Substitutions in an antibody Fv against the toxin HicA

The target is toxin HicA from an Actinomycetes bacterium, possibly one domain of it: MKKIEKSLRNLRNNPENAQFAELLAVCVYFFGKPHRHGGSHIVFRTGLLEDPRIVIQARGKSAMGYQVRQLLMLIDKMERDSSHD

The starting Fv, its heavy (H:) and light (L:) chains each numbered sequentially, is: VH: DVQLQESGPSLVKPSQTLSLTCSVTGDSITSGDWSWIRKFPGNRLEYMGYVGYDGDTFYNPSLKSRISITRDTSKNQYYLDLNSVTTEDTATYYCANLPNGYWGQGTLVTVSA VL: DIVLTQSPATLSVTPGNSVSLSCRASQSFFVILHWYQQKSHESPRLLIKYKRKRESGIPSRFSGSGSGTDFTLSINSVETEDFGMYFCQQFFQQLRTFGGGTKLEIK

In silico complex, binder last:
Amino acid sequence: MKKIEKSLRNLRNNPENAQFAELLAVCVYFFGKPHRHGGSHIVFRTGLLEDPRIVIQARGKSAMGYQVRQLLMLIDKMERDSSHD
Amino acid sequence: DVQLQESGPSLVKPSQTLSLTCSVTGDSITSGDWSWIRKFPGNRLEYMGYVGYDGDTFYNPSLKSRISITRDTSKNQYYLDLNSVTTEDTATYYCANLPNGYWGQGTLVTVSA
Amino acid sequence: DIVLTQSPATLSVTPGNSVSLSCRASQSFFVILHWYQQKSHESPRLLIKYKRKRESGIPSRFSGSGSGTDFTLSINSVETEDFGMYFCQQFFQQLRTFGGGTKLEIK
Repeated sequence: MKKIEKSLRNLRNNPENAQFAELLAVCVYFFGKPHRHGGSHIVFRTGLLEDPRIVIQARGKSAMGYQVRQLLMLIDKMERDSSHD
Repeated sequence: DVQLQESGPSLVKPSQTLSLTCSVTGDSITSGDWSWIRKFPGNRLEYMGYVGYDGDTFYNPSLKSRISITRDTSKNQYYLDLNSVTTEDTATYYCANLPNGYWGQGTLVTVSA
Repeated sequence: DIVLTQSPATLSVTPGNSVSLSCRASQSFFVILHWYQQKSHESPRLLIKYKRKRESGIPSRFSGSGSGTDFTLSINSVETEDFGMYFCQQFFQQLRTFGGGTKLEIK
């Protein structure tokens, strides 16, 4: 989908200044409906043993940069070719 | 060593509810997500859903709310209920913890008049 | 709707020869794809995750490749224990969708 491709590109280009709405949209696209836990935290099941959950939290309208980087690292893991190891 | 074992009837009549139990030993069912998968005659696999470590569930949309997956943490068991079965629900049913690669041996359930 | 199309349905091979099994996804954006083996009277076994990453304990003769919508499981120098069913599986929003399978059998 072109909209999610753009959001993912935006997150990659500037993770420190990302909008929370874009971070949330990308998480929902990859992992589906979020799960409730503890107050302001939004939790997604990844279905992966090594990285079973992703937690995100808004600061107003902004995403937290380290959470964007954590999501991007997981996405990159899922894209990587193990033959380069 | 973690083991999963399916149990329940091998024959169910059309329109009834198919009910299966997965007994888990060697790990607590509160430690992960626990799934049901079935294999039809002709070797097609279908993911049915899970009950999670926290009791939340996910169901394959193709099962159209006919499915319910529940658990009893005191017995370390989780369950499949599939309502209003037809002969098309004849399959081998597996319980599994997919991230760890733990599977039961599977149990054949035949739906026949 | 997610559909995975595997071909061929049956593949006959003499042990020692190499084979390639095909899986095609109906969706093109960011396909998370895994490969499973299921031998007769056994439960499925995960071989390859994320298109290319072999699971612990899986022999190096198994490898995955592909991009976009076209994916391949390669078995270099097939051994007698390799005969059985092979399934590709896509993960999307908690749903796992399996392909129809390829049966690998002795020629």

All structures and outcomes here are computed predictions of the interface, not measurements.

1. The first round is L:Phe30Tyr/L:Ile32Tyr/L:Leu95Lys. L:Phe30 lies against the target's Phe30, Ile75, Met78 and Glu79 (target residues carry no prefix), L:Ile32 meets Met78, and L:Leu95 has no stable contact. The substitutions leave the predicted hold looser than that of the parent sequence, which stays the best design so far. The pose shifts, L:Tyr30 hydrogen-bonds to Glu79 and L:Tyr32 reaches Leu48, but L:Tyr30 and L:Tyr50 lack their former packing with Met78, which may outweigh the gains.

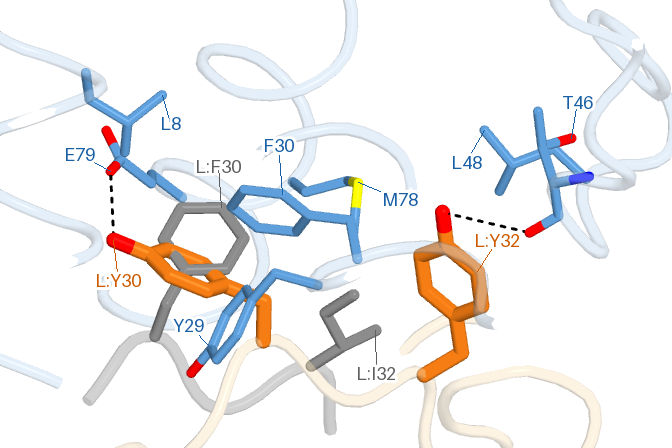
L:Phe30Tyr and L:Ile32Tyr near target Phe30, Leu48, Met78 and Glu79, with old side chains gray, new ones orange and target residues blue. Each close-up shows one of several predicted models, with close polar atoms joined by dashes; a bond that most other predictions lack is treated as absent in the text.

2. H:Gly101Ser/L:Val31Ile changes CDR-H3 and CDR-L1 residues that make no lasting contact. Relative to the parent sequence, it weakens the predicted association. L:Ile31 only grazes Met78, while L:Phe30 trades Met78 for Leu8, perhaps a poor exchange.

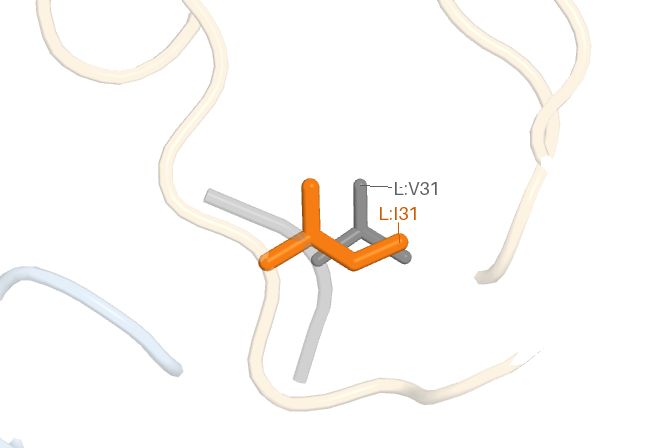
L:Val31Ile, with the old binder overlaid on the new pose and no target residue near enough to draw.

3. H:Gly32Asn/L:Phe30Tyr/L:Phe91Asn replaces a noncontacting glycine, the ring against Phe30, Ile75, Met78 and Glu79, and a CDR-L3 ring on Thr46 and Gly47. Introduced together, these impair predicted binding. L:Asn91 scarcely reaches Gly47, and Met78 again loses L:30 and L:Tyr50, so thinner packing is a plausible cause.

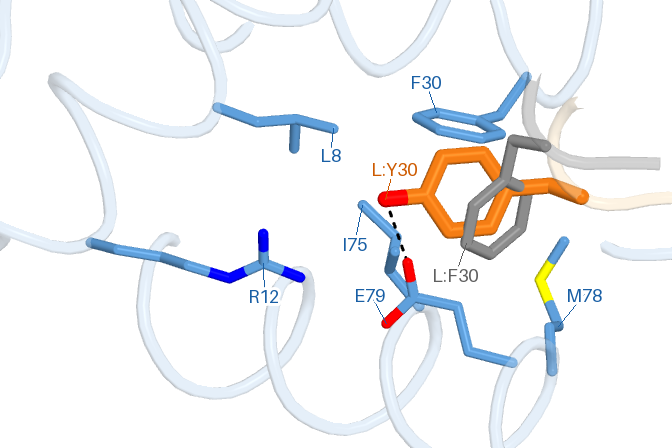
L:Phe30Tyr among target Leu8, Phe30, Ile75, Met78 and Glu79.

4. L:Phe91Asn/L:Phe92Trp alters neighboring rings, the first on Thr46 and Gly47, the second on Tyr29. It is expected to weaken the complex. L:Trp92 finds only the same Tyr29, L:Asn91 skims Gly47, and L:Tyr50 leaves Met78. A small amide probably cannot cover this loop as the ring does.

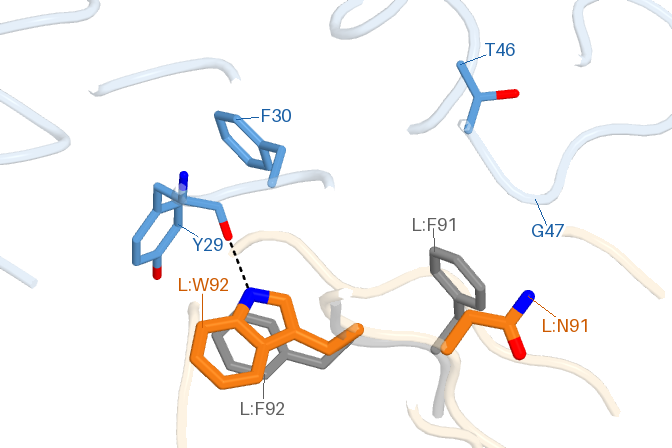
L:Phe91Asn and L:Phe92Trp beside target Tyr29, Thr46 and Gly47.

5. In L:Ile32Phe/L:Phe91Ser/L:Gln93Met, the outgoing isoleucine touches Met78 and the phenylalanine Thr46 and Gly47. The glutamine rests against Tyr29, Phe31 and Gly32, hydrogen-bonding to the backbone of Tyr29 and, through its main chain, that of Phe30. We'd expect binding far weaker than the parent sequence's. No reliable pose emerges, though losing both the ring and the glutamine's amide could account for it.

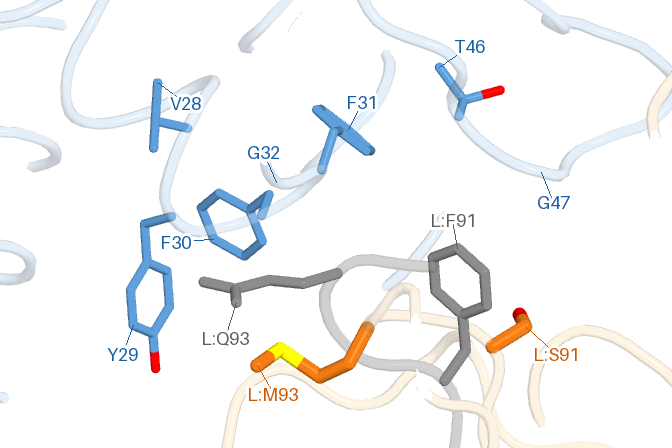
L:Gln93Met and L:Phe91Ser, overlaid on the earlier pose, near target Tyr29, Phe30, Thr46 and Gly47.

6. L:Phe29Trp/L:Gln93Leu replaces a ring against Glu5 and Tyr29, along with that same glutamine. Carrying it, the binder is greatly impaired in predicted binding. L:Trp29 spreads onto Met1, Ile4 and Leu8, but L:Leu93 merely brushes Val28 through Gly32, without hydrogen bonds. Together with round 5, this suggests that the exposed backbone here wants a polar partner.

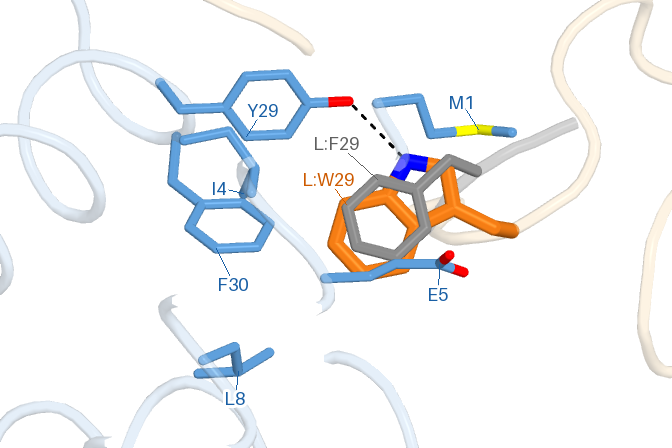
L:Phe29Trp against target Met1, Ile4, Glu5, Leu8 and Tyr29.

7. H:Asp56Tyr/L:Arg96Tyr exchanges an aspartate hydrogen-bonded to His35 and an arginine just within reach of Gly47. It leaves the modelled hold looser, so the starting design remains the parent sequence. H:Tyr56 lies against His35 and Arg45 without that bond, L:Tyr96 adds nothing, and L:Gln94 switches from the backbone of Arg45 to that of Lys33. This basic patch probably prefers a carboxylate.

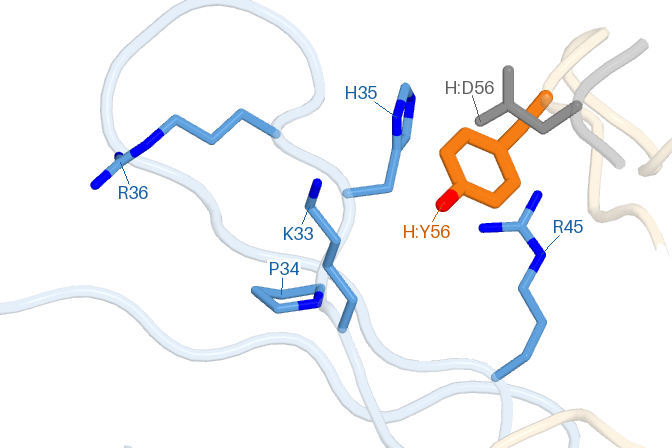
H:Asp56Tyr near target Lys33, His35, Arg36 and Arg45.

8. L:Phe30Tyr/L:Val31Ile/L:Ile32Tyr rebuilds a CDR-L1 stretch whose outer residues share Met78 and whose valine is unengaged. Relative to the parent sequence, it strengthens the predicted association, and it is carried forward. In a shifted pose, L:Tyr30 meets Phe30, Glu79 and Ser82, and L:Ile31 meets Leu48, Asp81 and Ser82. L:Tyr32 covers Thr46 to Leu48 and Met78, hydrogen-bonding to the Thr46 backbone, while L:Tyr50 bonds to the Gly47 and Leu49 backbone. L:Phe29 and H:Pro99 disengage. Each substitution has already appeared in a losing variant, so the benefit seems to depend on the combination.

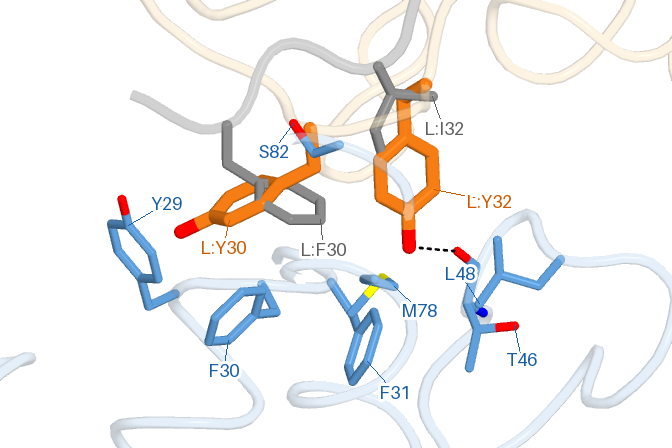
L:Phe30Tyr and L:Ile32Tyr, with the old binder overlaid on the new pose, near target Phe30, Thr46, Leu48, Met78 and Ser82.

9. L:Tyr30Val/L:Lys49Met replaces the ring against Phe30, Glu79 and Ser82 and a framework lysine that grazes Leu49. In this binder, it impairs predicted binding. Neither new residue holds a contact, the pose moves, and L:Ile31 loses Asp81 and Ser82. Valine is likely too short to span the target's helices.

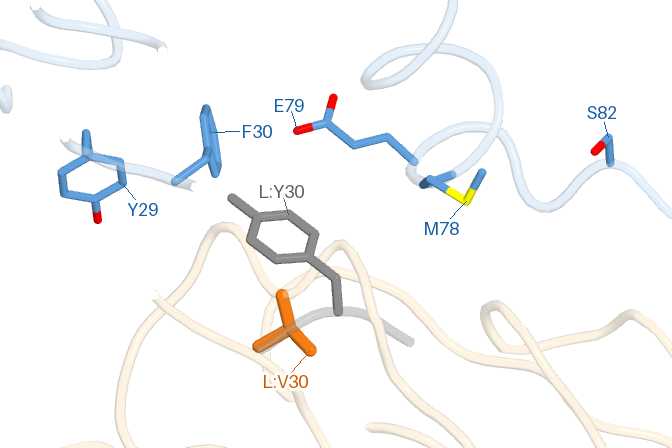
L:Tyr30Val facing target Phe30, Met78, Glu79 and Ser82.

10. H:Gly101Ser/L:Arg52Ser changes a noncontacting glycine and a CDR-L2 arginine that forms a salt bridge and a backbone hydrogen bond with Asp81. It is expected to strengthen the complex, and becomes the parent sequence. Neither serine engages the target. L:Phe92 gains Tyr29, but L:Ile31 loses Ser82 and L:Phe91 loses Gly47. The contacts don't explain the gain, though the salt bridge appears dispensable.

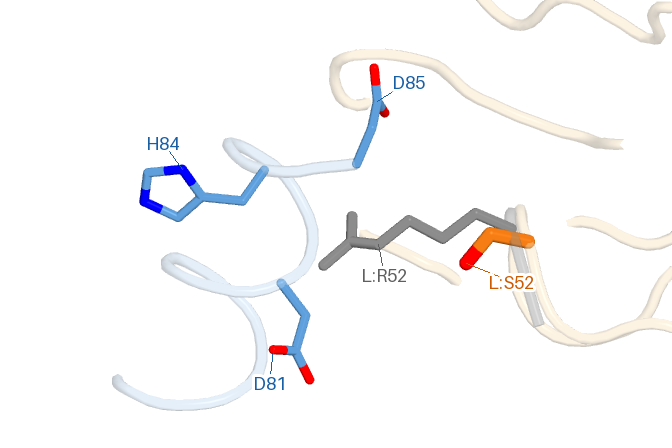
L:Arg52Ser near target Asp81, His84 and Asp85.

11. In H:Asp33Glu/L:Tyr30Phe/L:Phe92Leu, the outgoing aspartate pairs with Arg45, the tyrosine touches Phe30, Met78, Glu79 and Ser82, and the phenylalanine covers Tyr29 and Phe30. We'd expect much weaker binding than the parent sequence's. The pose shifts, H:Glu33 has no salt bridge, L:Phe30 lacks Met78 and Ser82, and L:Leu92 keeps only Phe30. L:Tyr32 also loses its Thr46 bond. Conservative as they look, the changes seem to disturb several anchors at once.

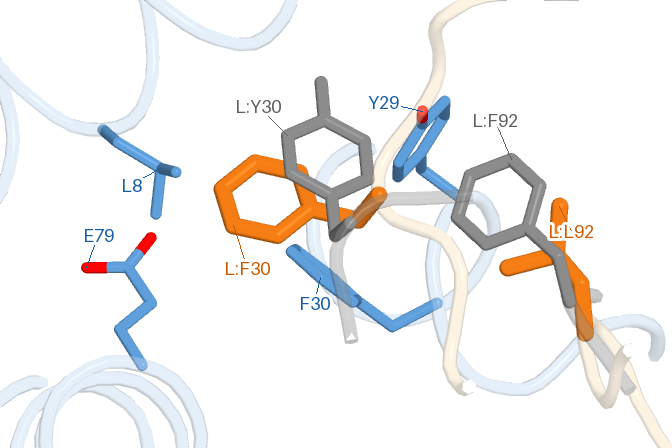
L:Tyr30Phe and L:Phe92Leu, with the old binder overlaid on the new pose, near target Leu8, Tyr29, Phe30 and Glu79.

12. H:Tyr50Arg/L:Phe29Val replaces a CDR-H2 tyrosine that only brushes Arg45 and a ring now out of contact. Carrying it, the binder is improved in predicted binding, and this becomes the parent sequence. H:Arg50 lies against Arg45 despite their like charges, H:Asp56 gains a salt bridge to Arg45, and L:Ile31 regains Ser82. Nearby aspartates may offset the repulsion, but the noncontacting L:Val29 could also contribute.

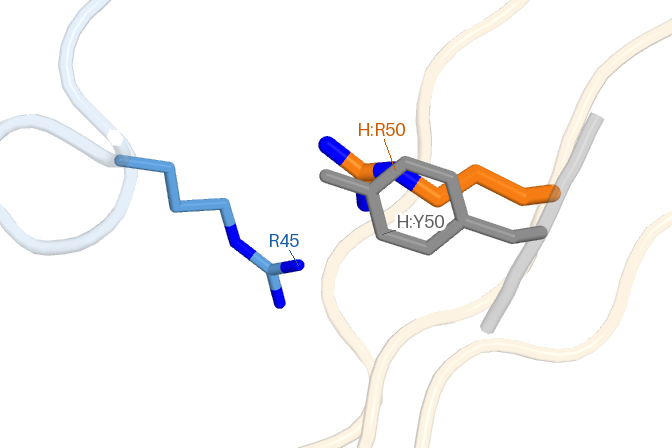
H:Tyr50Arg beside target Arg45.

13. H:Arg50Trp/L:Ser28Tyr replaces that arginine beside Arg45 and a serine at the edge of Ser82. It leaves the predicted hold about as it was, and the parent sequence is kept. H:Trp50 still lies on Arg45, and L:Tyr28 and the L:Tyr30 backbone hydrogen-bond to Ser82, but H:Asp56 loses its salt bridge. Gains and losses may simply cancel.

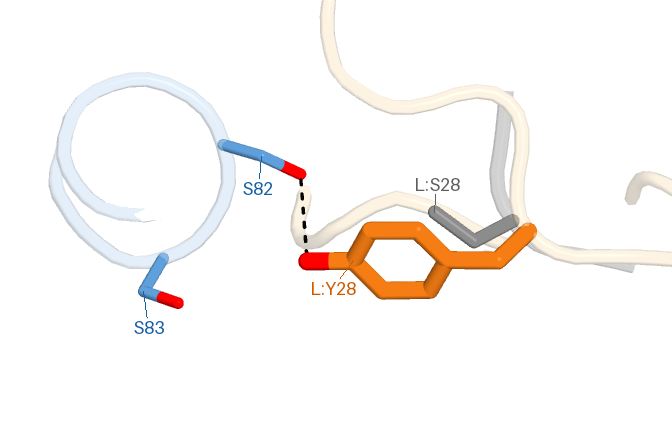
L:Ser28Tyr beside target Ser82 and Ser83.

14. H:Asp33Ser/H:Tyr53Phe/H:Asp56Glu alters residues surrounding Arg45: both aspartates form salt bridges with it, the tyrosine rests on it, and H:Asp56 also bonds to His35. Relative to the parent sequence, it greatly weakens the predicted association. The complex cannot be placed with confidence, but removing one carboxylate and extending the other plausibly undoes the charge pairing.

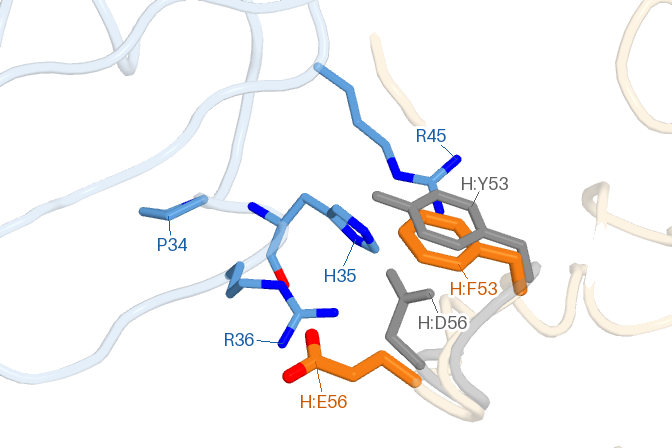
H:Tyr53Phe and H:Asp56Glu, overlaid on the earlier pose, near target His35, Arg36 and Arg45.

15. H:Asp33Ile/H:Asp54Thr exchanges one aspartate paired with Arg45 and another hydrogen-bonded to His35. Introduced together, these severely impair predicted binding, and no dependable pose results. Lost negative charge may matter, yet glutamate at H:33 also fared badly in round 11, so aspartate's exact reach probably counts too.

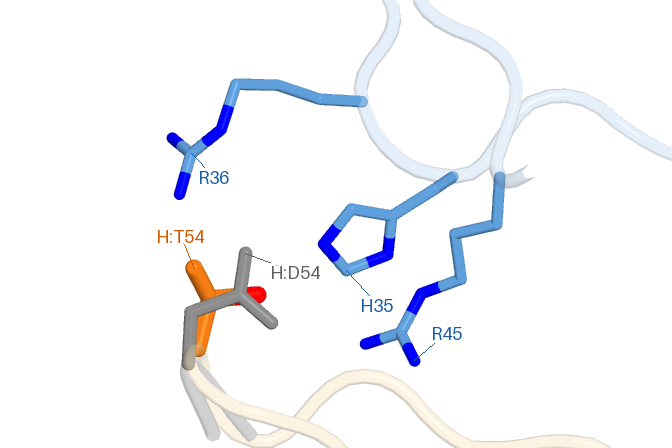
H:Asp54Thr, overlaid on the earlier pose, near target His35, Arg36 and Arg45.

16. H:Tyr53Asn/L:Tyr32Phe/L:Phe91Tyr changes the ring on Arg45, the tyrosine that bonds to Thr46 and covers Gly47, Leu48 and Met78, and a ring grazing Gly47. It is expected to weaken the complex substantially. With no trustworthy pose, I can only suspect the missing L:32 hydroxyl and lost cover for Arg45; the added hydroxyl at L:91 might also crowd the loop.

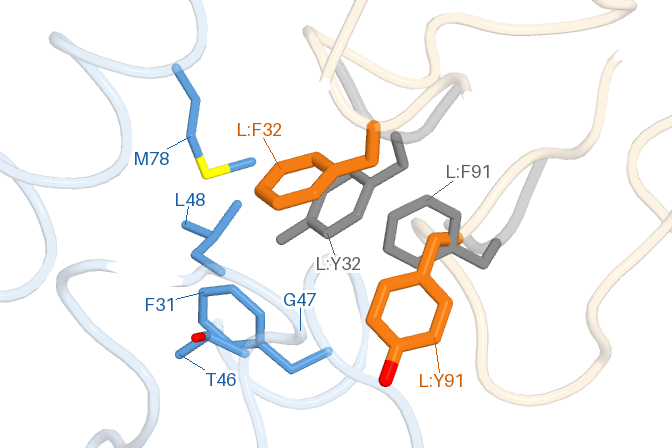
L:Tyr32Phe and L:Phe91Tyr, overlaid on the earlier pose, near target Thr46, Gly47, Leu48 and Met78.

17. H:Gly52Ala/L:Tyr32Gln replaces a glycine in marginal contact with Arg45 and that same light-chain tyrosine. We'd expect binding weaker than the parent sequence's. H:Ala52 remains marginal, while L:Gln32 retains only Leu48 and H:Asp56 loses its salt bridge. Polarity without the ring apparently does not suffice at L:32.

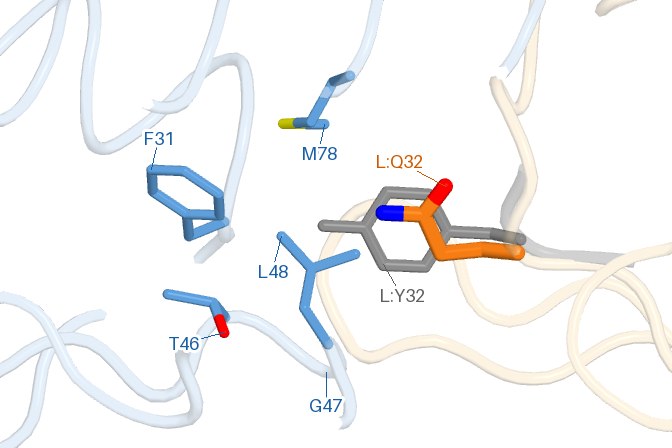
L:Tyr32Gln near target Thr46, Gly47, Leu48 and Met78.

18. H:Thr57Glu/L:Tyr50Glu changes a noncontacting threonine and the CDR-L2 tyrosine that lies along Gly47, Leu48 and Leu49, bonded to the Gly47 backbone. Carrying it, the binder is severely impaired in predicted binding. The pose is unresolved, but a carboxylate would likely be a poor match for the leucines and could not donate a hydrogen bond.

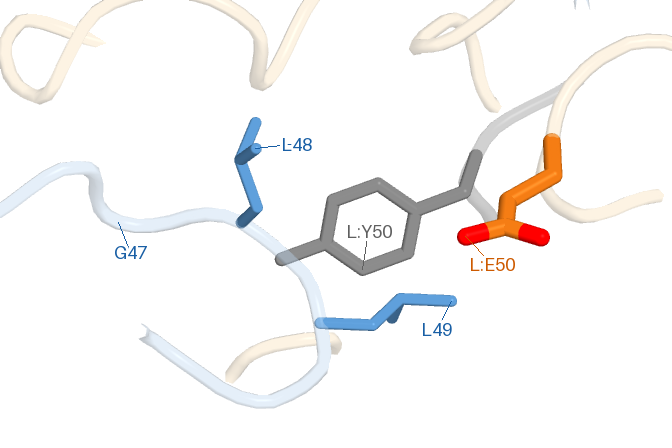
L:Tyr50Glu, overlaid on the earlier pose, beside target Gly47, Leu48 and Leu49.

The best design is that of round 12, with a confidently modelled interface and far better predicted binding than the start. It carries H:Tyr50Arg/H:Gly101Ser/L:Phe29Val/L:Phe30Tyr/L:Val31Ile/L:Ile32Tyr/L:Arg52Ser: VH: DVQLQESGPSLVKPSQTLSLTCSVTGDSITSGDWSWIRKFPGNRLEYMGRVGYDGDTFYNPSLKSRISITRDTSKNQYYLDLNSVTTEDTATYYCANLPNSYWGQGTLVTVSA VL: DIVLTQSPATLSVTPGNSVSLSCRASQSVYIYLHWYQQKSHESPRLLIKYKSKRESGIPSRFSGSGSGTDFTLSINSVETEDFGMYFCQQFFQQLRTFGGGTKLEIK

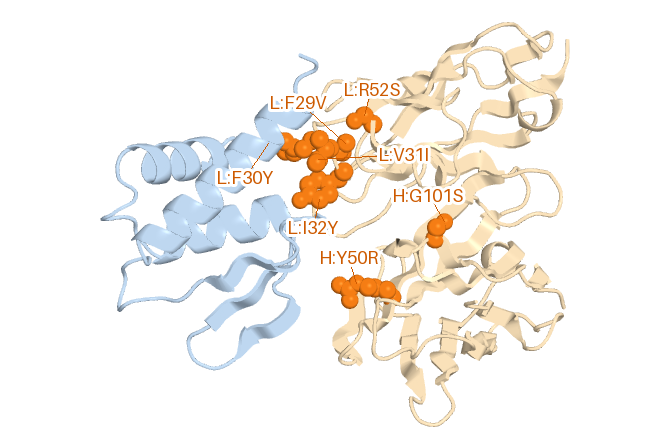
The final complex, with the target pale blue, the binder pale orange and side chains that differ from the start as orange spheres.

Because substitutions always came in groups, individual preferences are inferences. Around the target's Arg45 and His35, the predictions favor aspartates at H:33, H:54 and H:56, with H:Tyr53 and a large residue at H:50 against the arginine. Along the Thr46 to Leu49 loop they favor tyrosines at L:32 and L:50, which combine packing with backbone hydrogen bonds, and phenylalanine kept at L:91. The helical surface from Met78 to Ser82 suits L:Tyr30 and L:Ile31, alongside L:Tyr32, with L:Lys51 bonding to its backbone. Near Tyr29 and Phe30, the favored residues are an aromatic at L:92 and glutamines at L:93 and L:94 to meet exposed backbone.

The predictions argue against any replacement of H:Asp33, even glutamate, and against a hydrophobic residue at L:93, a small one at L:30, an acid at L:50, or taking the ring or hydroxyl from L:Tyr32.